Engineer: The target is a DUF4261 domain-containing protein from Sphingorhabdus: MEDRMSVISLLSAASFADLREMWRSVDFDRLGITFDDGSNPASVSGSLLFSGVAFSYALQSCPPPAATHHIFCNADLSDIQSAVHIDLGPAVASGRIVPAIVKALLELGDVLGRNLGIKAVFWSPAAVVSGYDYYAEAVAQYAQGAAFPALLCVGFDMSTIGTVQTTGLAWLCDQELTFTHPPLPMHEAMRYVVRLVHDLATQGAYDRALELPGLHADEVVVVTPSPDQGKVNACLVNGIEAIKSVQ
The starting nanobody is: QVQLVESGGGLVQAGGSLRLSCAASGRTDGILNMGWFRQAQGKEREFVATIALFFGKTYYTNSVKGRFTISRDDATNTVYLQMNSLKPEDTAIYYCAANAPKYLVITNKPEDYNYWGQGTQVTVSS

Co-folded model of the target and the binder:
């Protein structure tokens, strides 16, 4: 058993044995979860069905993951001893770019996590760890029609002045974003970035250069995919230097 | 590079209210969240409240939920803590803190905050 092989890890301070006992006592049928092809709750790994989608699961004794991004995680991660790992099933592995399948994965993490006393959720493609209360709230809001929960699934590197670079977004849409901006507060820059991540995660990669409106009048975001389309640069043109309103 | 200056502390009777202010100056453009911590005599510094600046999300420690409100003035680099229904247990030095991380990190842990104010005393009498 090598390292991580899953998209979501539900991190627990319980021992593996205790987590396994908690797992076996979950009322899966009430939660809309069924097991297929000889899998059952007594098994520490297998396949399950949720919202018409097949997922792989594995319970494992494990140390805390190495995370670069920490989002509202108040739990002491040094206490983590075990996890439930969840991945897309083999039949739907390419579903990572299908928003409805990713939404089901996120909701499965919420449903299982609240029944297992989970402390934090690790999203491996971006190396993001989220506190469980924030995770559950963000997933519930997304289920109710809010924007894609970018902070749960995407890392943000702000080490270069005037630039925000995503990490792990390409897992969702085959394209990584670099946002460049004029001097402005980072919390304002992040509002543009989160909207662009929503567009990418729900509408897919940009396949051509285009212009998008900014968050304020007379602002333009110039979008330029790389030739191989594995990356996209989005540049905010300052309102002073921006394309002038034709009005 | 960032200076945080608290104000608004003082003596108040139980059940009363105070509003703390924290003005940030210097190179503030990297700040992603600001928060308040407190330290009662003989205790470790504890989290009170935080606000993530880019979408206004707030978090509170359980003992202050419903009584304290953290807010921000978008036009100034100032964060406020409105403290209502104060109790003697709220007596502490209140510290403003700011986080300007290289990678997106929004936590309630004091070790993750880059900048700290000098603190302002809040005393709640019976």
């Amino acid at each position: 058993m090598e390292d991580r092989m899953s998209v979501i890890s539900l991190l627990s301070a319980a021992s593996f044995a205790d987590l396994r006992e908690m797992w076996r006592s979950v009322d899966f049928d009430r939660l809309g979860i069924t097991f297929d092809d000889g899998s059952n709750p007594a098994s520490v790994s297998g396949s399950l069905l949720f919202s018409g989608v097949a997922f792989s699961y594995a319970l494992q004794s494990c140390p805390p993951p190495a995370a670069t991004h920490h989002i509202f995680c108040n739990a002491d991660l040094s206490d983590i001893q075990s996890a439930v790992h969840i991945d897309l099933g083999p039949a739907v592995a390419s579903g990572r770019i299908v928003p409805a399948i990713v939404k089901a994965l996120l909701e499965l993490g919420d449903v299982l996590g609240r029944n297992l006393g989970i402390k934090a959720v690790f999203w491996s493609p971006a190396a993001v760890v989220s506190g469980y209360d924030y995770y559950a709230e963000a997933v519930a809001q997304y289920a109710q029609g809010a924007a894609f929960p970018a902070l749960l699934c995407v890392g943000f590197d702000m080490s270069t002045i005037g630039t925000v670079q995503t990490t792990g977004l390409a897992w969702l849409c085959d394209q990584e974003l670099t946002f460049t901006h004029p001097p402005l507060p980072m919390h304002e820059a992040m509002r543009y970035v989160v909207r662009l991540v929503h567009d990418l995660a729900t509408q897919g990669a940009y396949d051509r250069a285009l212009e998008l409106p900014g968050l304020h009048a007379d602002e333009v975001v110039v979008v330029t995919p790389s030739p191989d389309q594995g990356k996209v640069n989005a540049c905010l043109v300052n309102g002073i230097e921006a394309i002038k309103s034709v009005q | 590079q960032v200076q945080l200056v608290e104000s608004g502390g003082g003596l108040v009777q139980a059940g009363g209210s105070l509003r703390l202010s924290c003005a940030a100056s210097g190179r503030t453009d990297g700040i992603l969240n600001m928060g308040w911590f407190r330290q009662a005599q003989g205790k470790e510094r504890e989290f009170v409240a935080t606000i993530a600046l880019f979408f206004g999300k707030t978090y509170y420690t359980n003992s202050v939920k419903g009584r304290f409100t953290i807010s921000r003035d978008d036009a100034t680099n100032t964060v406020y803590l409105q403290m209502n229904s104060l109790k003697p247990e709220d007596t502490a030095i209140y510290y403003c803190a700011a986080n300007a991380p290289k990678y997106l990190v929004i936590t309630n842990k004091p070790e993750d905050y880059n900048y700290w104010g000098q603190g302002t005393q809040v005393t709640v009498s019976s």
How does it sit?

Analyst: All structures and outcomes here are computed, not measured. Numbering runs sequentially along each chain. The binder's CDR3 forms backbone hydrogen bonds with target H70, F72, F156 and M158. CDR2 covers target F72, Y134, L151 and H187, while CDR1 reaches M186.

Engineer: Does the binder lose affinity with K to L at position 57 and V to S at 105?

Analyst: No, it gains predicted affinity and becomes the parent. L57 gives up a salt bridge to target E137 but stays against F72 and Y134. S105 adds a hydrogen bond to the target's H70 backbone. Either could explain the gain.

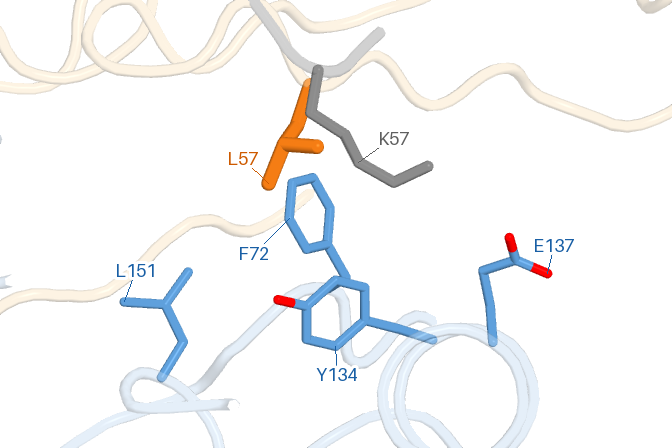
K to L at 57 near target F72, Y134 and E137, with the old side chain gray, the new orange and the target blue. Only one of the repeated predictions is pictured each time, with dashes for its possible hydrogen bonds; some don't hold up in repeat predictions, and the text doesn't count them.

Engineer: Are D to F at 29 and K to N at 102 tolerated?

Analyst: No, predicted affinity falls. Both keep their backbone bonds, and F29 adds packing on target P183 through P185. However, binder framework residue R72 loses its hydrogen bond to target H187, which may matter more.

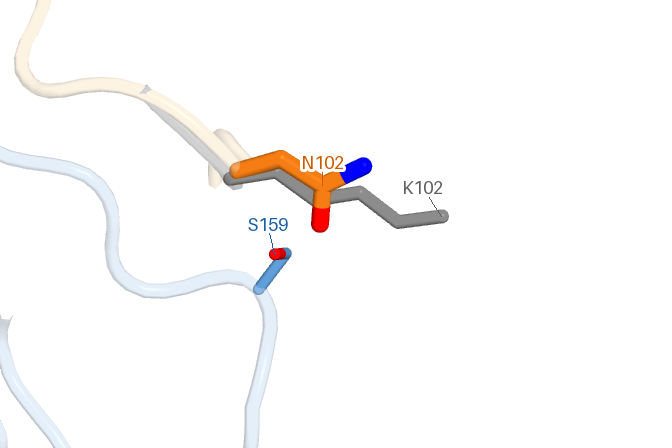
K to N at 102 beside target S159.

Engineer: Are D to L at 29 and S to T at 105 bad news?

Analyst: Yes, modelled binding suffers. L29 reaches target L184 and P185, but T105 lacks serine's bond to H70, and binder L104 leaves target L151 and M190. Threonine's extra methyl may misplace the hydroxyl.

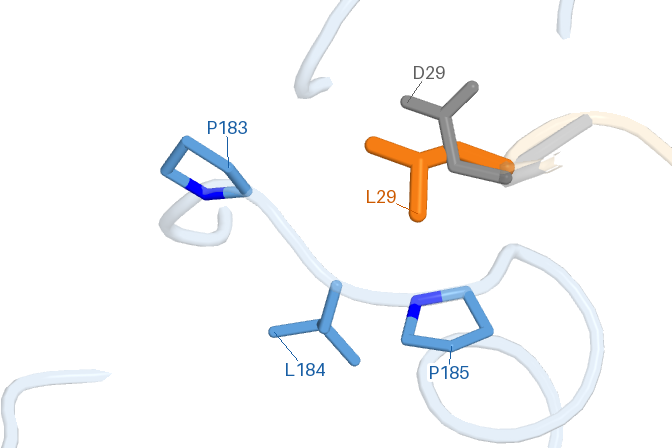
D to L at 29 near target P183, L184 and P185.

Engineer: Do L to N at 57 and I to T at 106 cost affinity?

Analyst: Yes, in the prediction. N57 loses target Y134, while T106 bonds to the F72 backbone differently from the parent. Both put polar groups against an aromatic patch, plausibly a poor match.

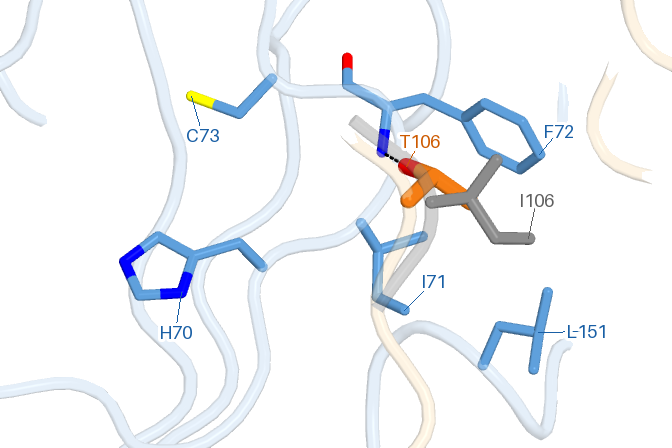
I to T at 106 beside target H70, I71 and F72.

Engineer: Can the parent tolerate Y to S at 103, S to E at 105 and I to F at 106?

Analyst: No, predicted affinity drops sharply. E105 and F106 retain the bonds to the target backbone, but S103 only grazes the area where tyrosine rested on target T68, H69 and D157. Losing that ring is one possible cause.

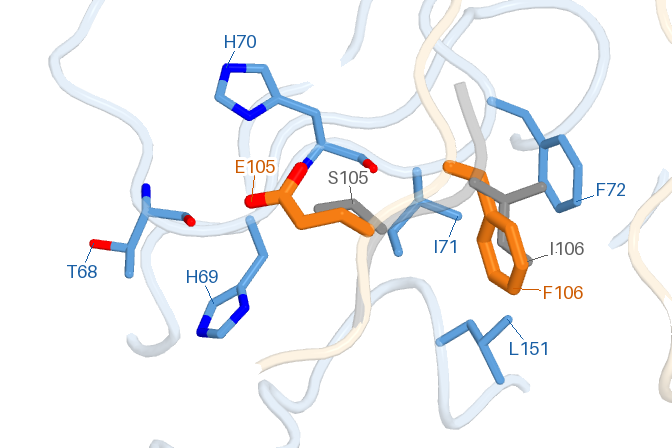
I to F at 106 and S to E at 105 along target H69 through F72.

Engineer: Is L to R at 57 with I to P at 106 trouble for binding?

Analyst: Yes, predicted binding is far worse, and the binder cannot be placed reliably. Proline has no amide hydrogen, so it probably disrupts backbone pairing with target H70 and F72, though arginine may contribute.

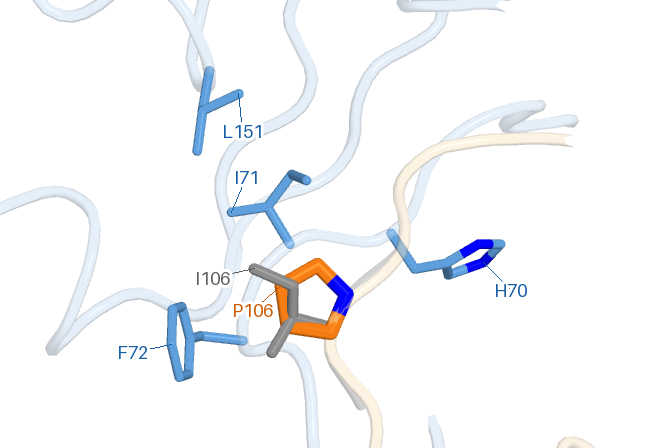
I to P at 106 with target H70, I71 and F72.

Engineer: Does the mutant with F to Q at 54 and L to F at 104 lose affinity?

Analyst: Yes, a loss is predicted. F104 adds target I71 and M158, but Q54 keeps only H187, losing L151 and M190. Binder F55 also leaves target V194, so the cost may be spread around CDR2.

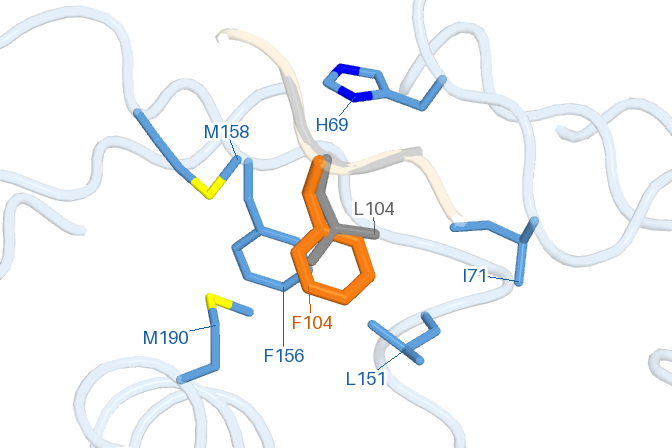
L to F at 104 among target I71, L151, F156 and M190.

Engineer: Are L to H at 53 and P to V at 101 tolerated?

Analyst: No, computed affinity falls steeply. H53 still meets target H187, and V101 loses only a faint contact with M158. Binder R72, K102 and L104 lose contacts too, suggesting a shift in the loops.

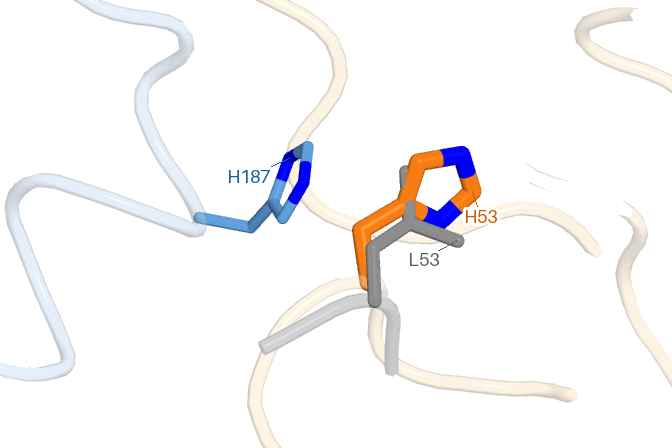
L to H at 53 beside target H187.

Engineer: Would L to P at 32 and K to H at 102 hurt?

Analyst: Yes, badly in the model, which finds no dependable binding arrangement. In the parent, L32 rests on target M158 and M186, and K102 bonds to the M158 and S159 backbone. Proline may distort CDR1, but neither mutation is isolated.

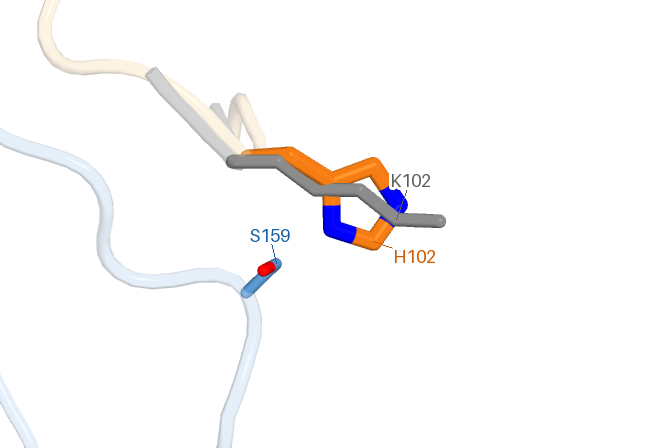
K to H at 102 with target S159.

Engineer: Is affinity lost with A to K at 52, F to Y at 54 and Y to S at 103?

Analyst: Yes, the predicted loss is large and the binder's placement uncertain. Lysine might crowd target F72, which alanine just brushes, and tyrosine adds a hydroxyl near L151 and M190. S103 also features in an earlier steep decline.

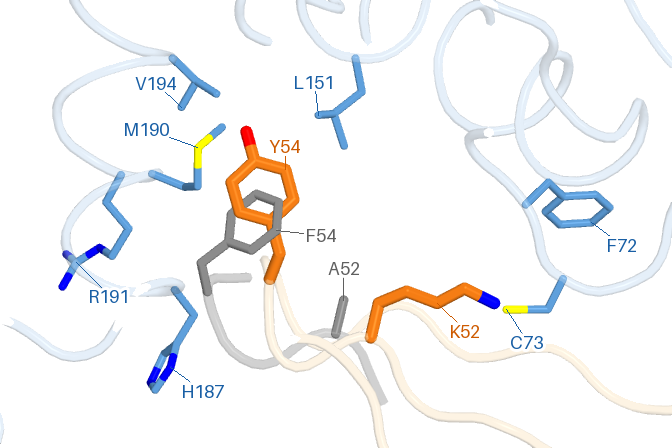
F to Y at 54 and A to K at 52 with target F72, H187 and M190.

Engineer: Are F to S at 54 and N to L at 108 tolerated?

Analyst: Yes, and predicted affinity even improves, making this the parent. S54 trades packing on target L151 and M190 for a hydrogen bond to the H187 backbone. L108 makes the opposite trade, dropping its bond to target N74 to lie across F72, C73 and N74.

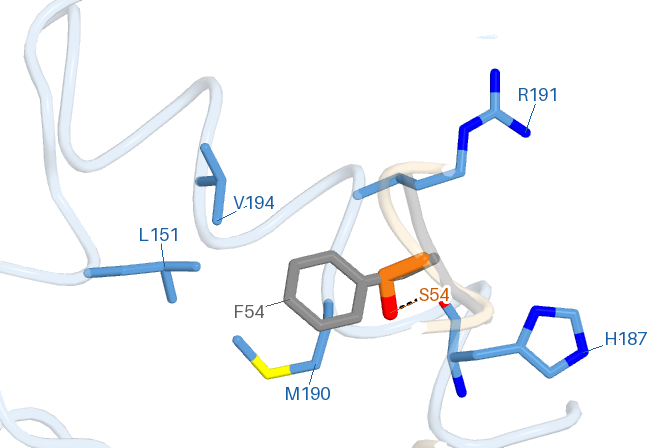
F to S at 54 near target L151, H187 and M190.

Engineer: Are L to Y at 57, Y to V at 59 and L to N at 104 bad news?

Analyst: No, predicted binding is about level, and the parent stays. Y57 keeps target F72 and Y134, while V59 loses the bond to N74. N104 loses H69 and M158 but retains its F156 backbone pairing. The contacts don't explain why these losses cost so little.

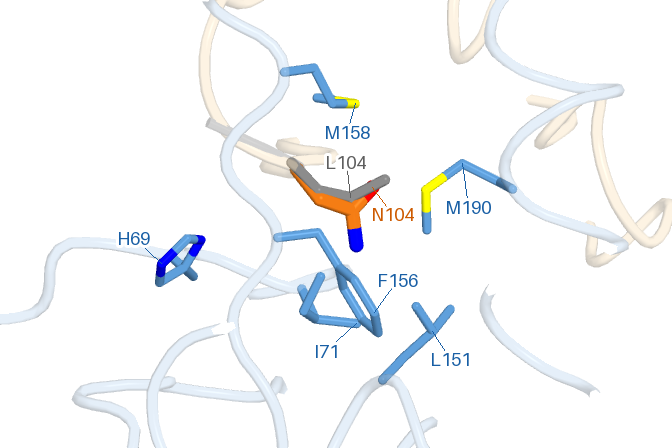
L to N at 104 near target F156, M158 and M190.

Engineer: Does restoring S to F at 54 and S to V at 105 lower affinity?

Analyst: Yes, by a wide predicted margin. F54 regains target L151 and M190, but the serines' bonds to the H187 and H70 backbones vanish. Together, those bonds appear worth more than the packing.

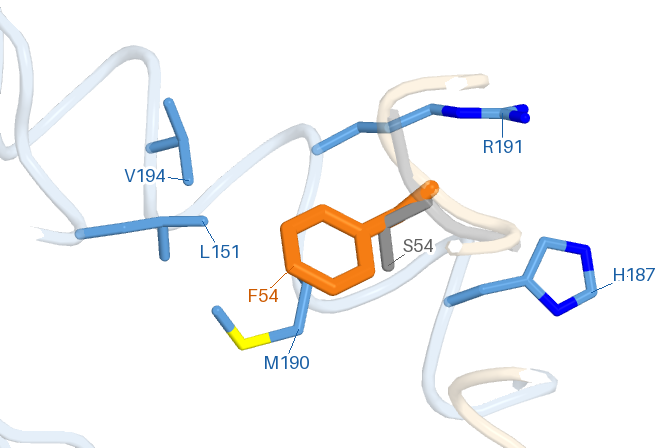
S to F at 54 near target L151, H187 and M190.

Engineer: Can the binder take L to A at 57 and L to Y at 104?

Analyst: Yes, modelled affinity rises, and this becomes the parent. A57 loses target Y134, while Y104 adds I71 and L151 and keeps its backbone bonds. The ring may fill this hydrophobic pocket better, although phenylalanine makes the same contacts in a mutant that fares worse.

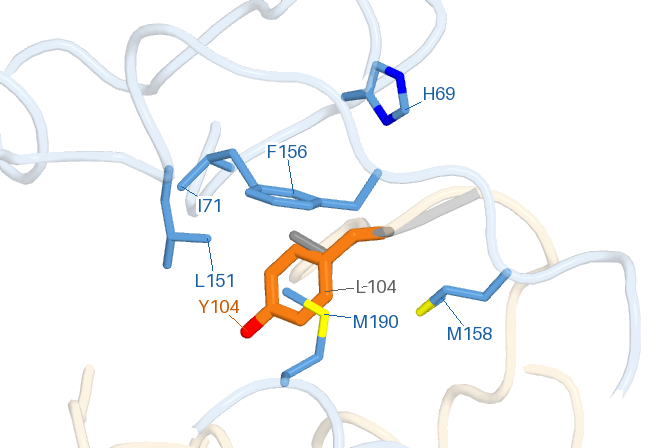
L to Y at 104 among target I71, L151, F156 and M190.

Engineer: Are A to L at 57 and P to A at 110 harmful?

Analyst: No, they are neutral in the prediction, so the parent stays. L57 recovers target Y134, and position 110 has no lasting contact either way. Reaching Y134 seems to add little.

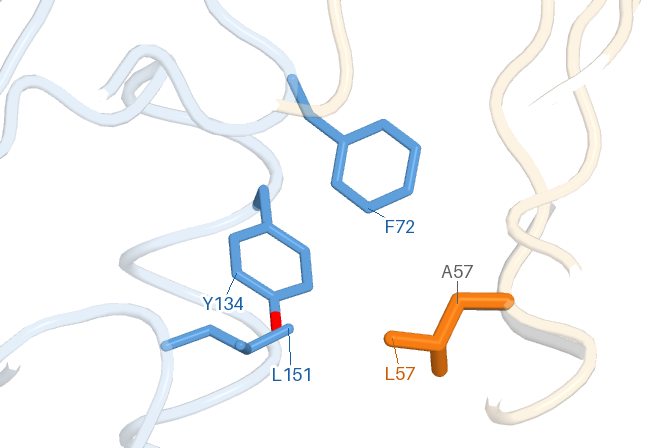
A to L at 57 beside target F72 and Y134.

Engineer: Do L to V at 32, A to L at 57 and T to P at 107 reduce affinity?

Analyst: No, predicted affinity climbs, giving a new parent. V32 keeps target M158 but releases M186, L57 reaches Y134, and P107, like threonine, only skims H70. Binder F55, R72 and P101 gain packing on target M190, H187 and M158, respectively. The loops may settle better, perhaps with proline stiffening CDR3.

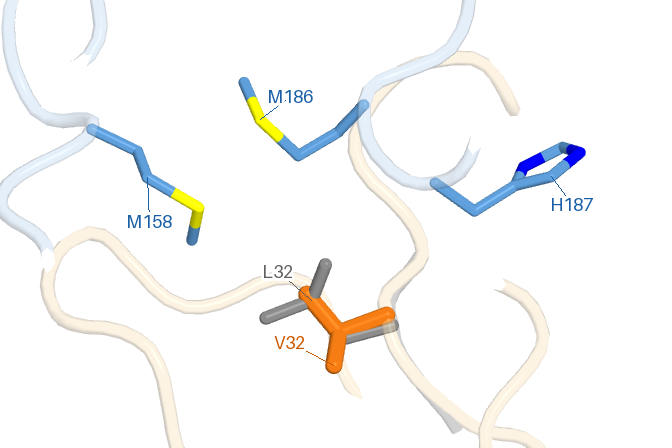
L to V at 32 near target M158, M186 and H187.

Engineer: Are S to Y at 54 and L to G at 108 tolerated?

Analyst: No, predicted affinity plunges. Y54 spreads along the target helix from H187 to V194 but loses the backbone bond, and binder F55 leaves M190 and R191, perhaps crowded out. G108 has no side chain to cover target F72, C73 and N74.

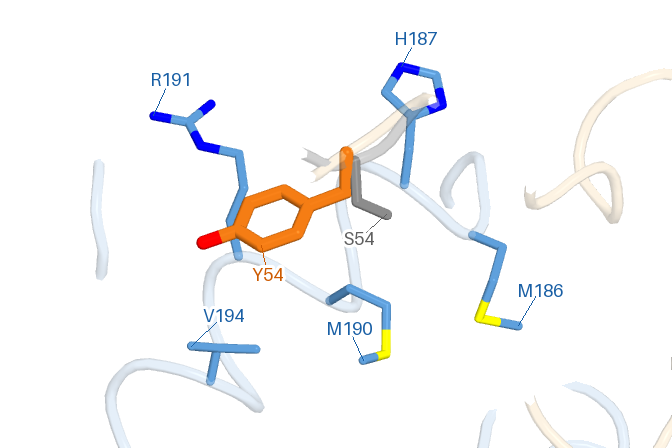
S to Y at 54 along target H187, M190, R191 and V194.

Engineer: Which design comes out best, and what does this target want?

Analyst: The parent carrying V32, S54, L57, Y104, S105, P107 and L108 is predicted to bind far better than the start, with a confidently modelled interface: QVQLVESGGGLVQAGGSLRLSCAASGRTDGIVNMGWFRQAQGKEREFVATIALSFGLTYYTNSVKGRFTISRDDATNTVYLQMNSLKPEDTAIYYCAANAPKYYSIPLKPEDYNYWGQGTQVTVSS

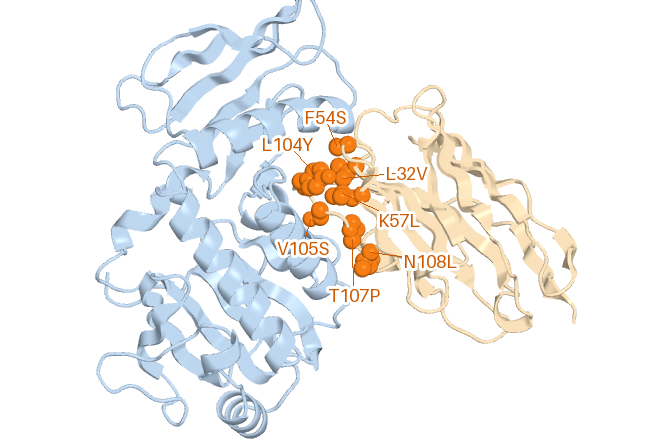
The final complex, target pale blue and binder pale orange, with side chains that differ from the start as orange spheres.

Analyst: The predictions favor a CDR3 whose positions 102, 104 and 106 pair with the target's backbone at H70, F72, F156, M158 and S159. They favor tyrosines at 103 and 104, the latter among target I71, L151 and the methionines, and small serines at 54 and 105 that bond to the target backbone. Hydrophobic side chains suit 55 against the M190 helix, 32 against M158, and 106 and 108 around F72, while 57 accepts several sizes.

They disfavor proline at 32 or 106, bulk at 54, stripping the side chain from 103 or 108, and hydrophobic replacements at 29. Because these mutations come in combinations, each preference remains an inference.